The target was a GNAT acetyltransferase domain-containing protein from Bacillaceae: MDEITVAQMTFEEISPIVPYVIKGRMRVRNTENTIWFGAKLGDEIVGVVSCVLRRSYVYYNSDFVRKEYRKKGIYARLFEERDKFVLTLNRDLIKAKCTPNSLNHYLKNGFVATAKGRSLTPVERRI

The starting binder was an antibody Fv: VH: QVQLVQSGAEVKKPGASVKVSCKAFGYTFTDHLIHWVRQAPGQGLEWVGWIFPDSGFTNYAQKFQGRVTMTRDTSISTAYMELSRLRSDDTAVYYCARLPRRPSRTWIWGQGTMVTVSS VL: DIQMTQSPSSVSASVGDRVTIACRASESIDDYLNWYQQRPGKAPQLLIYAASRLQSGVPSRFSGSGSGTDFTLTINSLQPEDFATYYCQQNVTLKLTFGGGTKLEIK

Predicted structure:
């Protein structure tokens, strides 16, 4: 397998993946409190996650890996890098809203569902 | 025995650069942000920026964007702040700090590094 | 960015006095406010975190109050070692901002 690198990045660095995210019917929202993590193969951005620093918790968002790069452990690496950064933050609660595709990974990483969702399942993890 | 130990005082001429080091002891260097804060003589505290040692990612105060570079060497648990194109109003004590996060209440500031810019 | 406004900039007081220092944030920071003490020639030291909680080893004559935008540090019955400069600092964001400081001088 070639050199996939996973690192914290600026929005400008991850922005080439935005057309793929939108094609997947997901929104991309960048604010001054959004921190991005990307996966690169060479110069190509193949996956992204983000977290948003909110007043009382951290919100996990924008979990996406391009279709042809899935099932190669990239998502797990992105998730781990985001977790490492979030542990440095001044918050003790993480929240997210999971698609059916992401829910199992969140549950495996110590998140618990907080309600029944229609299309998205709200989850949280106290840290 | 958690502590941050900084490099010694520097005297520089206008236009030069300075690089201050901050070595961490007694904790896992890559688990915590390092903030840099400065204080001109008789003045208040001014935030310069932070670095996350694990990733090397940085965020700088707008005032210093373009003149400051923060780096680290994780093999020796050391963070660095380099300030270029020095001018007399950069004369200050420069601190590195690991600030408290929840649930930890431990905070550590380095002892400070005096940087004097004079002709 | 969140501006922190501290008042007064200096105060003269005697041992045994009660002193109150104010800090105002330009927008709500809930209780994400620290107070530091800085003695001459020393690095700042944390006194109060989360607006009102005393750091370990800090004498009970120090107290903090407030939430949202308006905060107060109170020192009851000043001691000689309390003559120092005091700073408030918000940490609701990673872009830290500090108040301008209050120098507490002996009368």

All structures and binding outcomes here were computed, not measured in an experiment. Binder residues are marked HC (heavy chain) or LC (light chain), and unmarked residues belong to the target. Numbering is sequential along each chain.

The site centred on a target helix and the loop after it. HC W50, HC F52, HC D54 and HC R101 met the helix between E81 and T88, while HC S55 and HC F57 lay against Q8 to T10. The light chain covered the loop from L89 to R91 and reached R55.

Trial 1 combined HC D54Y with LC N91D. In CDR-H2, the aspartate had formed a salt bridge with K84 but sat near the negative E81; in CDR-L3, the asparagine had hydrogen-bonded to N90. Predicted target engagement improved over the start. The tyrosine packed against E81 and K84 and hydrogen-bonded to E81, while LC D91 held N90 through its backbone alone. Trading repulsion for packing probably helped, though neither mutation was tested alone. Both entered the incumbent, the best design so far and the basis for each next trial.

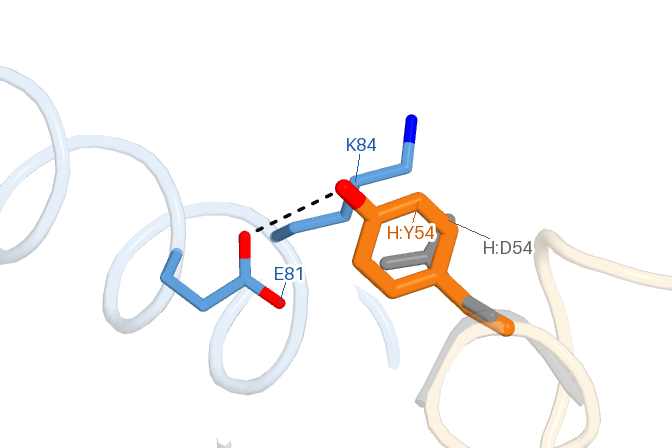
HC D54Y beside E81 and K84, with the old side chain gray, the new one orange and target residues blue. Throughout, dashed lines are the polar contacts of just the one model drawn; only those that persist from model to model count as bonds in the text.

Trial 2 made LC L94Y in CDR-L3, where leucine had rested on L89. Under this mutation, predicted affinity went down. The tyrosine reached N33, I35 and L53 and bonded to the E32 backbone, but LC D91 lost its backbone hydrogen bond to N90. The larger ring may have gained its contacts by unsettling the loop's fit.

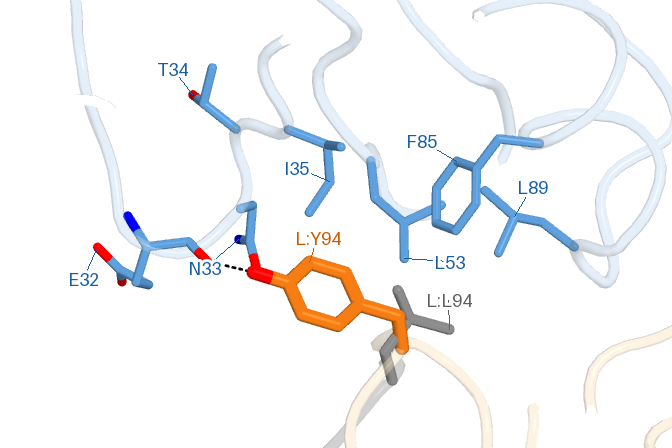
LC L94Y with E32, N33, I35, L53 and L89.

Trial 3 paired HC F52Y with LC D91N. The CDR-H2 phenylalanine had covered K84, F85 and T88, and the aspartate's backbone had held N90. What the pair did to modelled binding was weaken it. The asparagine regained its side-chain bond to N90, but the tyrosine no longer packed against K84. Its hydroxyl may have fitted poorly, although either mutation could have been responsible.

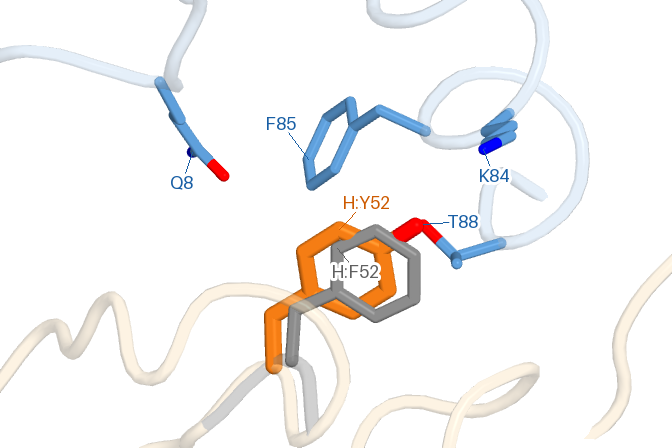
HC F52Y with Q8, K84, F85 and T88.

Trial 4 replaced the same helix-packing ring and N90 partner through HC F52N and LC D91K. With the incumbent as reference, predicted affinity decreased sharply. The variant could not be placed reliably on the target, so contacts offered no explanation.

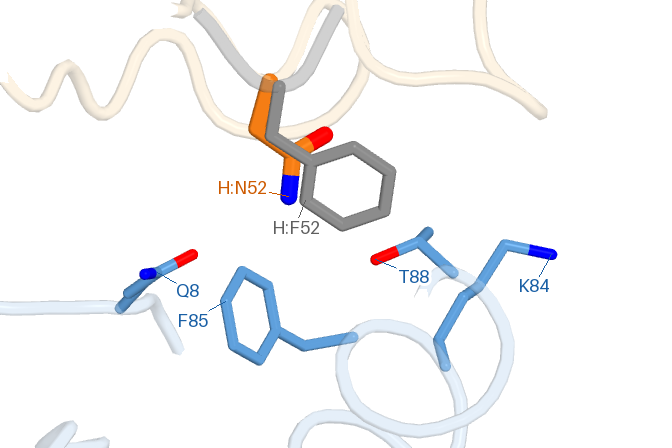
HC F52N laid onto the earlier design's pose, with Q8, K84, F85 and T88.

Trial 5 introduced HC D31Y and LC Y32A. The CDR-H1 aspartate had grazed T88; the CDR-L1 tyrosine had packed against N90 and R91 and bonded to the N90 backbone. Computed engagement was reduced. HC Y31 still only brushed T88, LC A32 made no lasting contact, and the backbone bond of LC D91 moved from N90 to R91. Removing the ring from the target loop was the likelier cost.

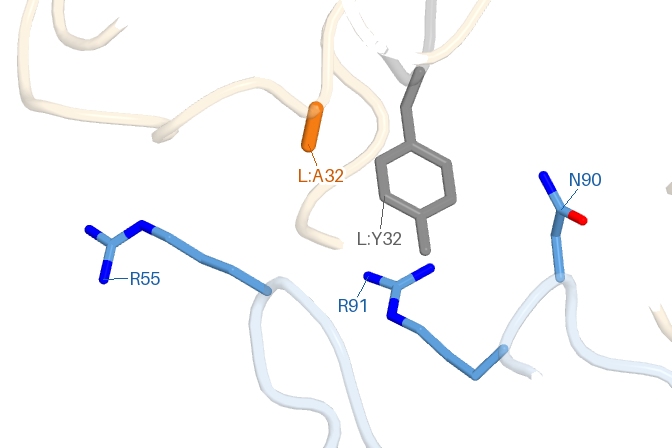
LC Y32A with R55, N90 and R91.

Trial 6 joined HC R101H to LC T93I. The CDR-H3 arginine had lain against L87 and T88, while the CDR-L3 threonine had scarcely reached L53. Under these mutations, expected affinity fell. Histidine bonded to the L87 backbone but left T88, and isoleucine met N33. Elsewhere, HC R105 gained a bond to N90 while LC D91 lost its own. That rearrangement may have been unfavorable, but no single cause stood out.

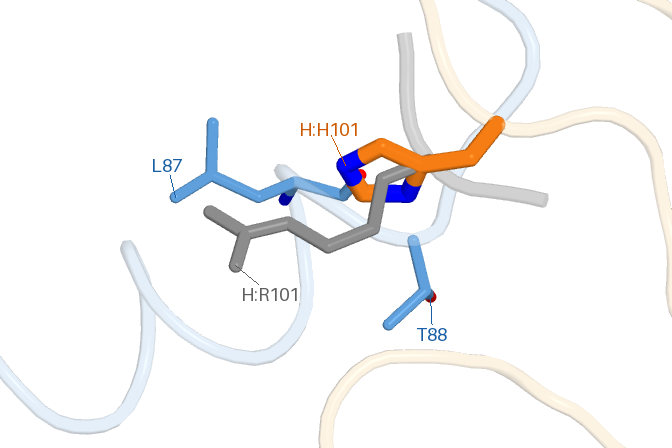
HC R101H with L87 and T88.

Trial 7 made HC P103R in CDR-H3, where proline had made no stable target contact. What this did to predicted binding was strengthen it, and the mutation was carried forward. Arginine packed against D92 and formed a salt bridge with it. The gain belonged to this position, but it could have come from longer reach or from freeing the backbone of proline's constraint, as well as from charge.

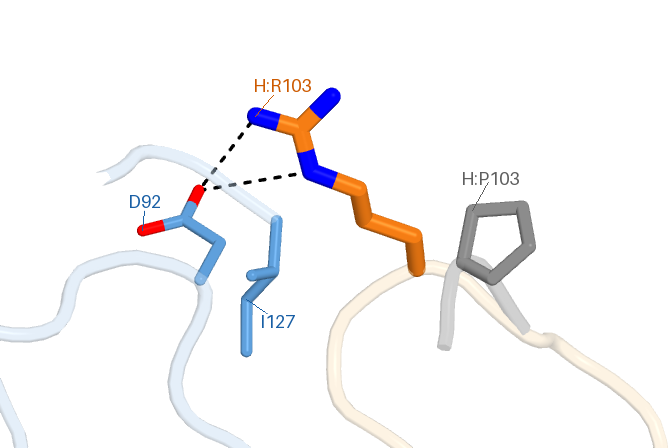
HC P103R with D92 and I127.

Trial 8 combined HC Y54Q with LC E27D. The tyrosine had spanned E81 and K84, and the CDR-L1 glutamate had just brushed R55. Relative to the incumbent, predicted affinity dropped steeply. Glutamine retained only K84, and the shorter aspartate had no steady partner. Since the light-chain contact had been marginal, losing the ring's broad packing surface probably mattered more.

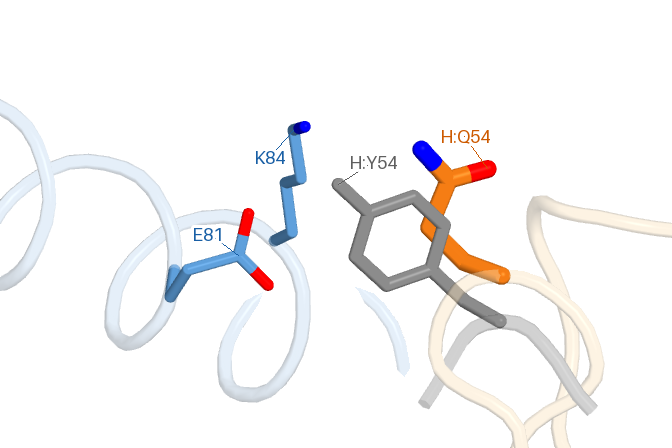
HC Y54Q with E81 and K84.

Trial 9 tested HC Y54D with LC Y32A. The first tyrosine had packed against E81 and K84; the second had covered N90 and R91 and bonded to the R55 backbone. Modelled engagement was greatly reduced. Aspartate restored the K84 salt bridge along with the like-charge approach to E81, and alanine lost touch with the target. This suggested that a salt bridge beside a repelling charge could not make up for the missing rings.

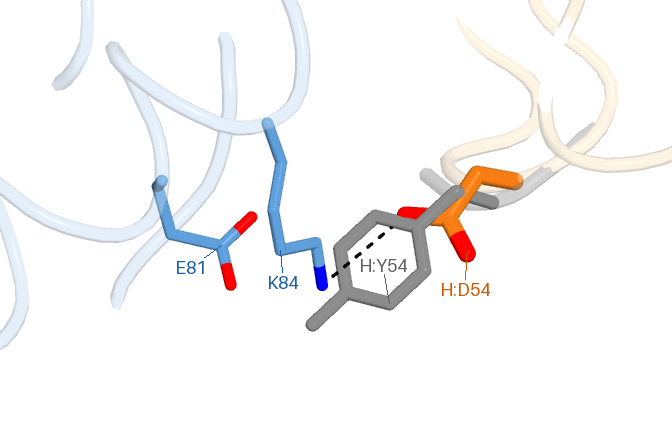
HC Y54D with E81 and K84.

Trial 10 made HC F52T, replacing the ring over K84, F85 and T88. Under this mutation, predicted affinity held about steady, and the incumbent stayed. Threonine only skimmed Q8 and F85, and HC L33 lost its packing against T88. However, HC Y54 picked up F85 and T88 and bonded to the F85 backbone, so a neighboring ring apparently compensated.

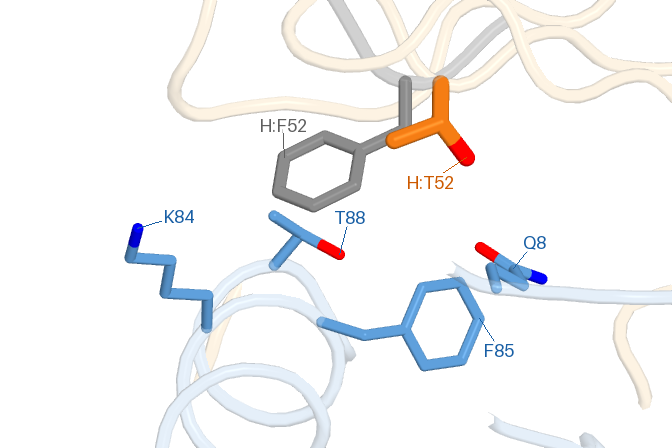
HC F52T with Q8, K84, F85 and T88.

Trial 11 paired HC R101Y with LC D91Q. The arginine had touched T88 and bonded to the L87 backbone, while the aspartate's backbone had held N90. The pair left computed binding much as it was and was not kept. Tyrosine packed against T88 and N90, glutamine preserved the backbone bond, and HC R103 took over the L87 bond. Similar contacts, redistributed, may explain the tie.

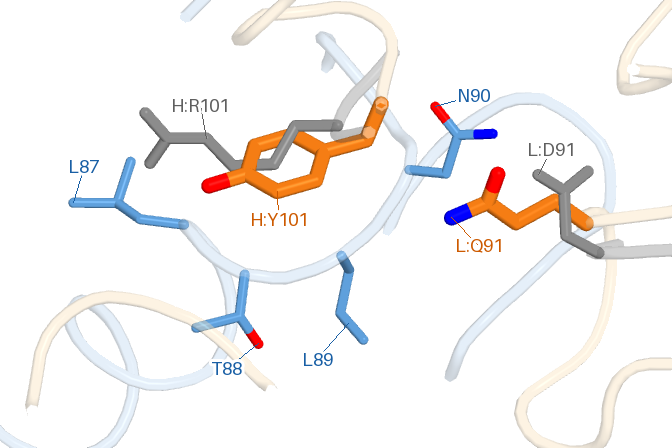
HC R101Y and LC D91Q with L87, T88, L89 and N90.

Trial 12 introduced HC R103Y and LC V92N. The arginine had paired with D92, and the CDR-L3 valine's backbone had bonded to R91. Predicted affinity was roughly maintained, leaving the incumbent in place. Tyrosine packed against L87 and bonded to its backbone, and asparagine added a bond to R91, but LC S28 and LC Y32 lost their bonds to R55. Gains and losses seemed to cancel.

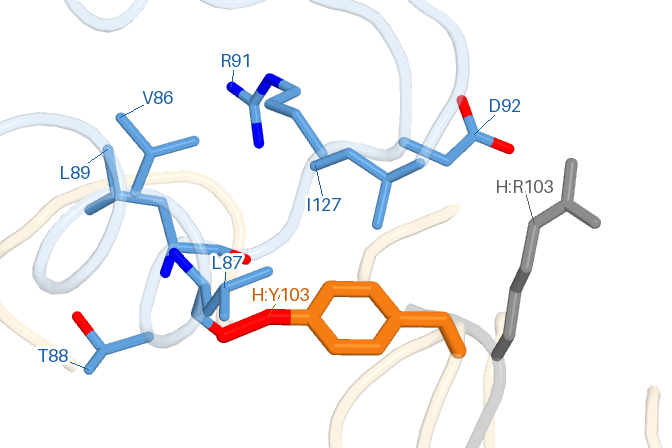
HC R103Y with L87, R91, D92 and I127.

Trial 13 made HC R103K, exchanging the salt-bridge partner of D92 for another positive residue. Modelled engagement was comparable to the incumbent's, and arginine stayed. Lysine merely grazed I127 and formed no bridge. The earlier gain here therefore probably owed more to replacing proline than to pairing charges.

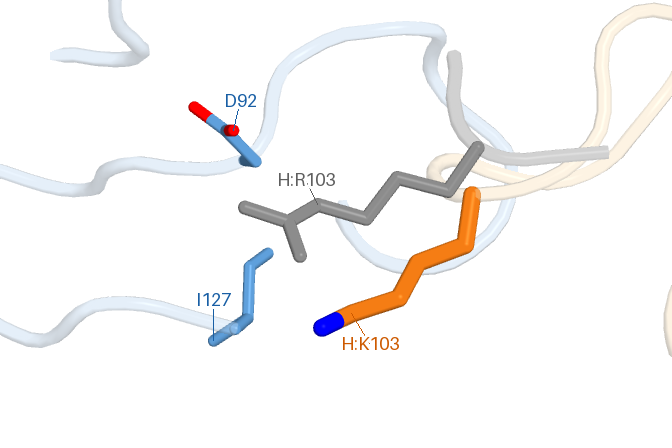
HC R103K with D92 and I127.

Trial 14 combined LC S28T with LC L94Y. The CDR-L1 serine's backbone had bonded to R55, and the leucine had rested on L89. Under the pair, expected affinity went down. Threonine kept the bond and added packing, while tyrosine bonded to the N33 and L53 backbones and also met I35, F85 and L89. These richer contacts did not explain the loss, though trial 2 pointed to the tyrosine.

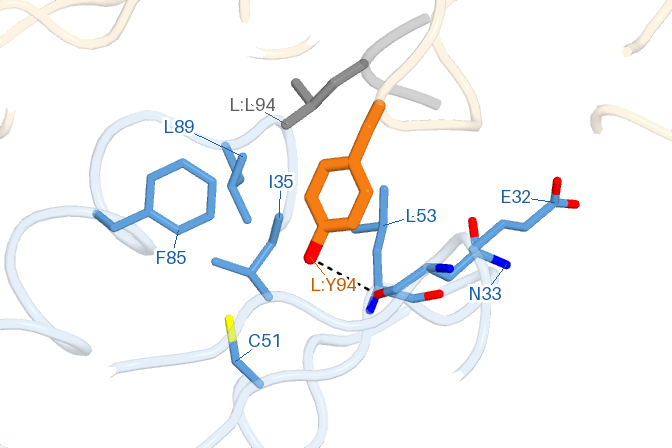
LC L94Y with N33, I35, L53, F85 and L89.

Trial 15 made HC R101G and HC W107Y, both in CDR-H3. The arginine had held T88 and the L87 backbone, whereas the tryptophan had no persistent target contact. The pair strengthened predicted binding and was kept. Glycine only brushed N90 and tyrosine stayed off the interface, but HC R103 gained the L87 backbone bond and packing against R91. Smaller residues may have let the loop settle more favorably, though neither mutation could be credited alone.

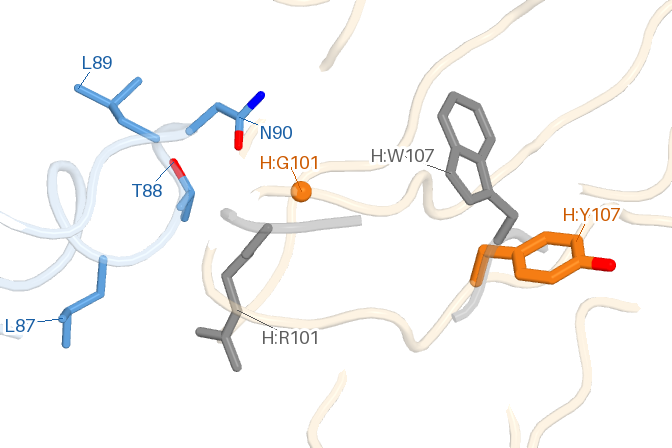
HC R101G and HC W107Y with L87, T88, L89 and N90.

That design was the best overall, with a confidently modelled interface and far better predicted binding than the start. It carried HC D54Y, HC R101G, HC P103R, HC W107Y and LC N91D: VH: QVQLVQSGAEVKKPGASVKVSCKAFGYTFTDHLIHWVRQAPGQGLEWVGWIFPYSGFTNYAQKFQGRVTMTRDTSISTAYMELSRLRSDDTAVYYCARLPGRRSRTYIWGQGTMVTVSS VL: DIQMTQSPSSVSASVGDRVTIACRASESIDDYLNWYQQRPGKAPQLLIYAASRLQSGVPSRFSGSGSGTDFTLTINSLQPEDFATYYCQQDVTLKLTFGGGTKLEIK

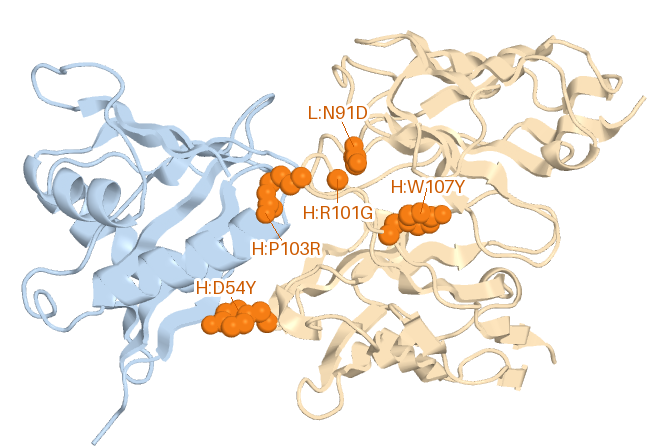
The final complex, with the target pale blue, the binder pale orange and side chains that differ from the start as orange spheres.

Against this target, the predictions favored aromatic packing along the helix: HC W50 on F85, HC F52 across K84, F85 and T88, and especially HC Y54 against E81 and K84. Threonine was tolerated at HC position 52. HC S55 and HC F57 covered Q8 to T10 but were never varied.

On the following loop, they favored the ring of LC Y32 and backbone hydrogen bonds from LC positions 91 and 92 to N90 and R91. In CDR-H3, they preferred arginine or lysine to proline at HC position 103, and favored HC G101 together with HC Y107.

The predictions argued against an acid beside E81, tyrosine in place of LC L94, and combinations that stripped the ring from HC Y54 or LC Y32 or put tyrosine or asparagine at HC position 52. Extra contacts alone were a poor guide to predicted affinity.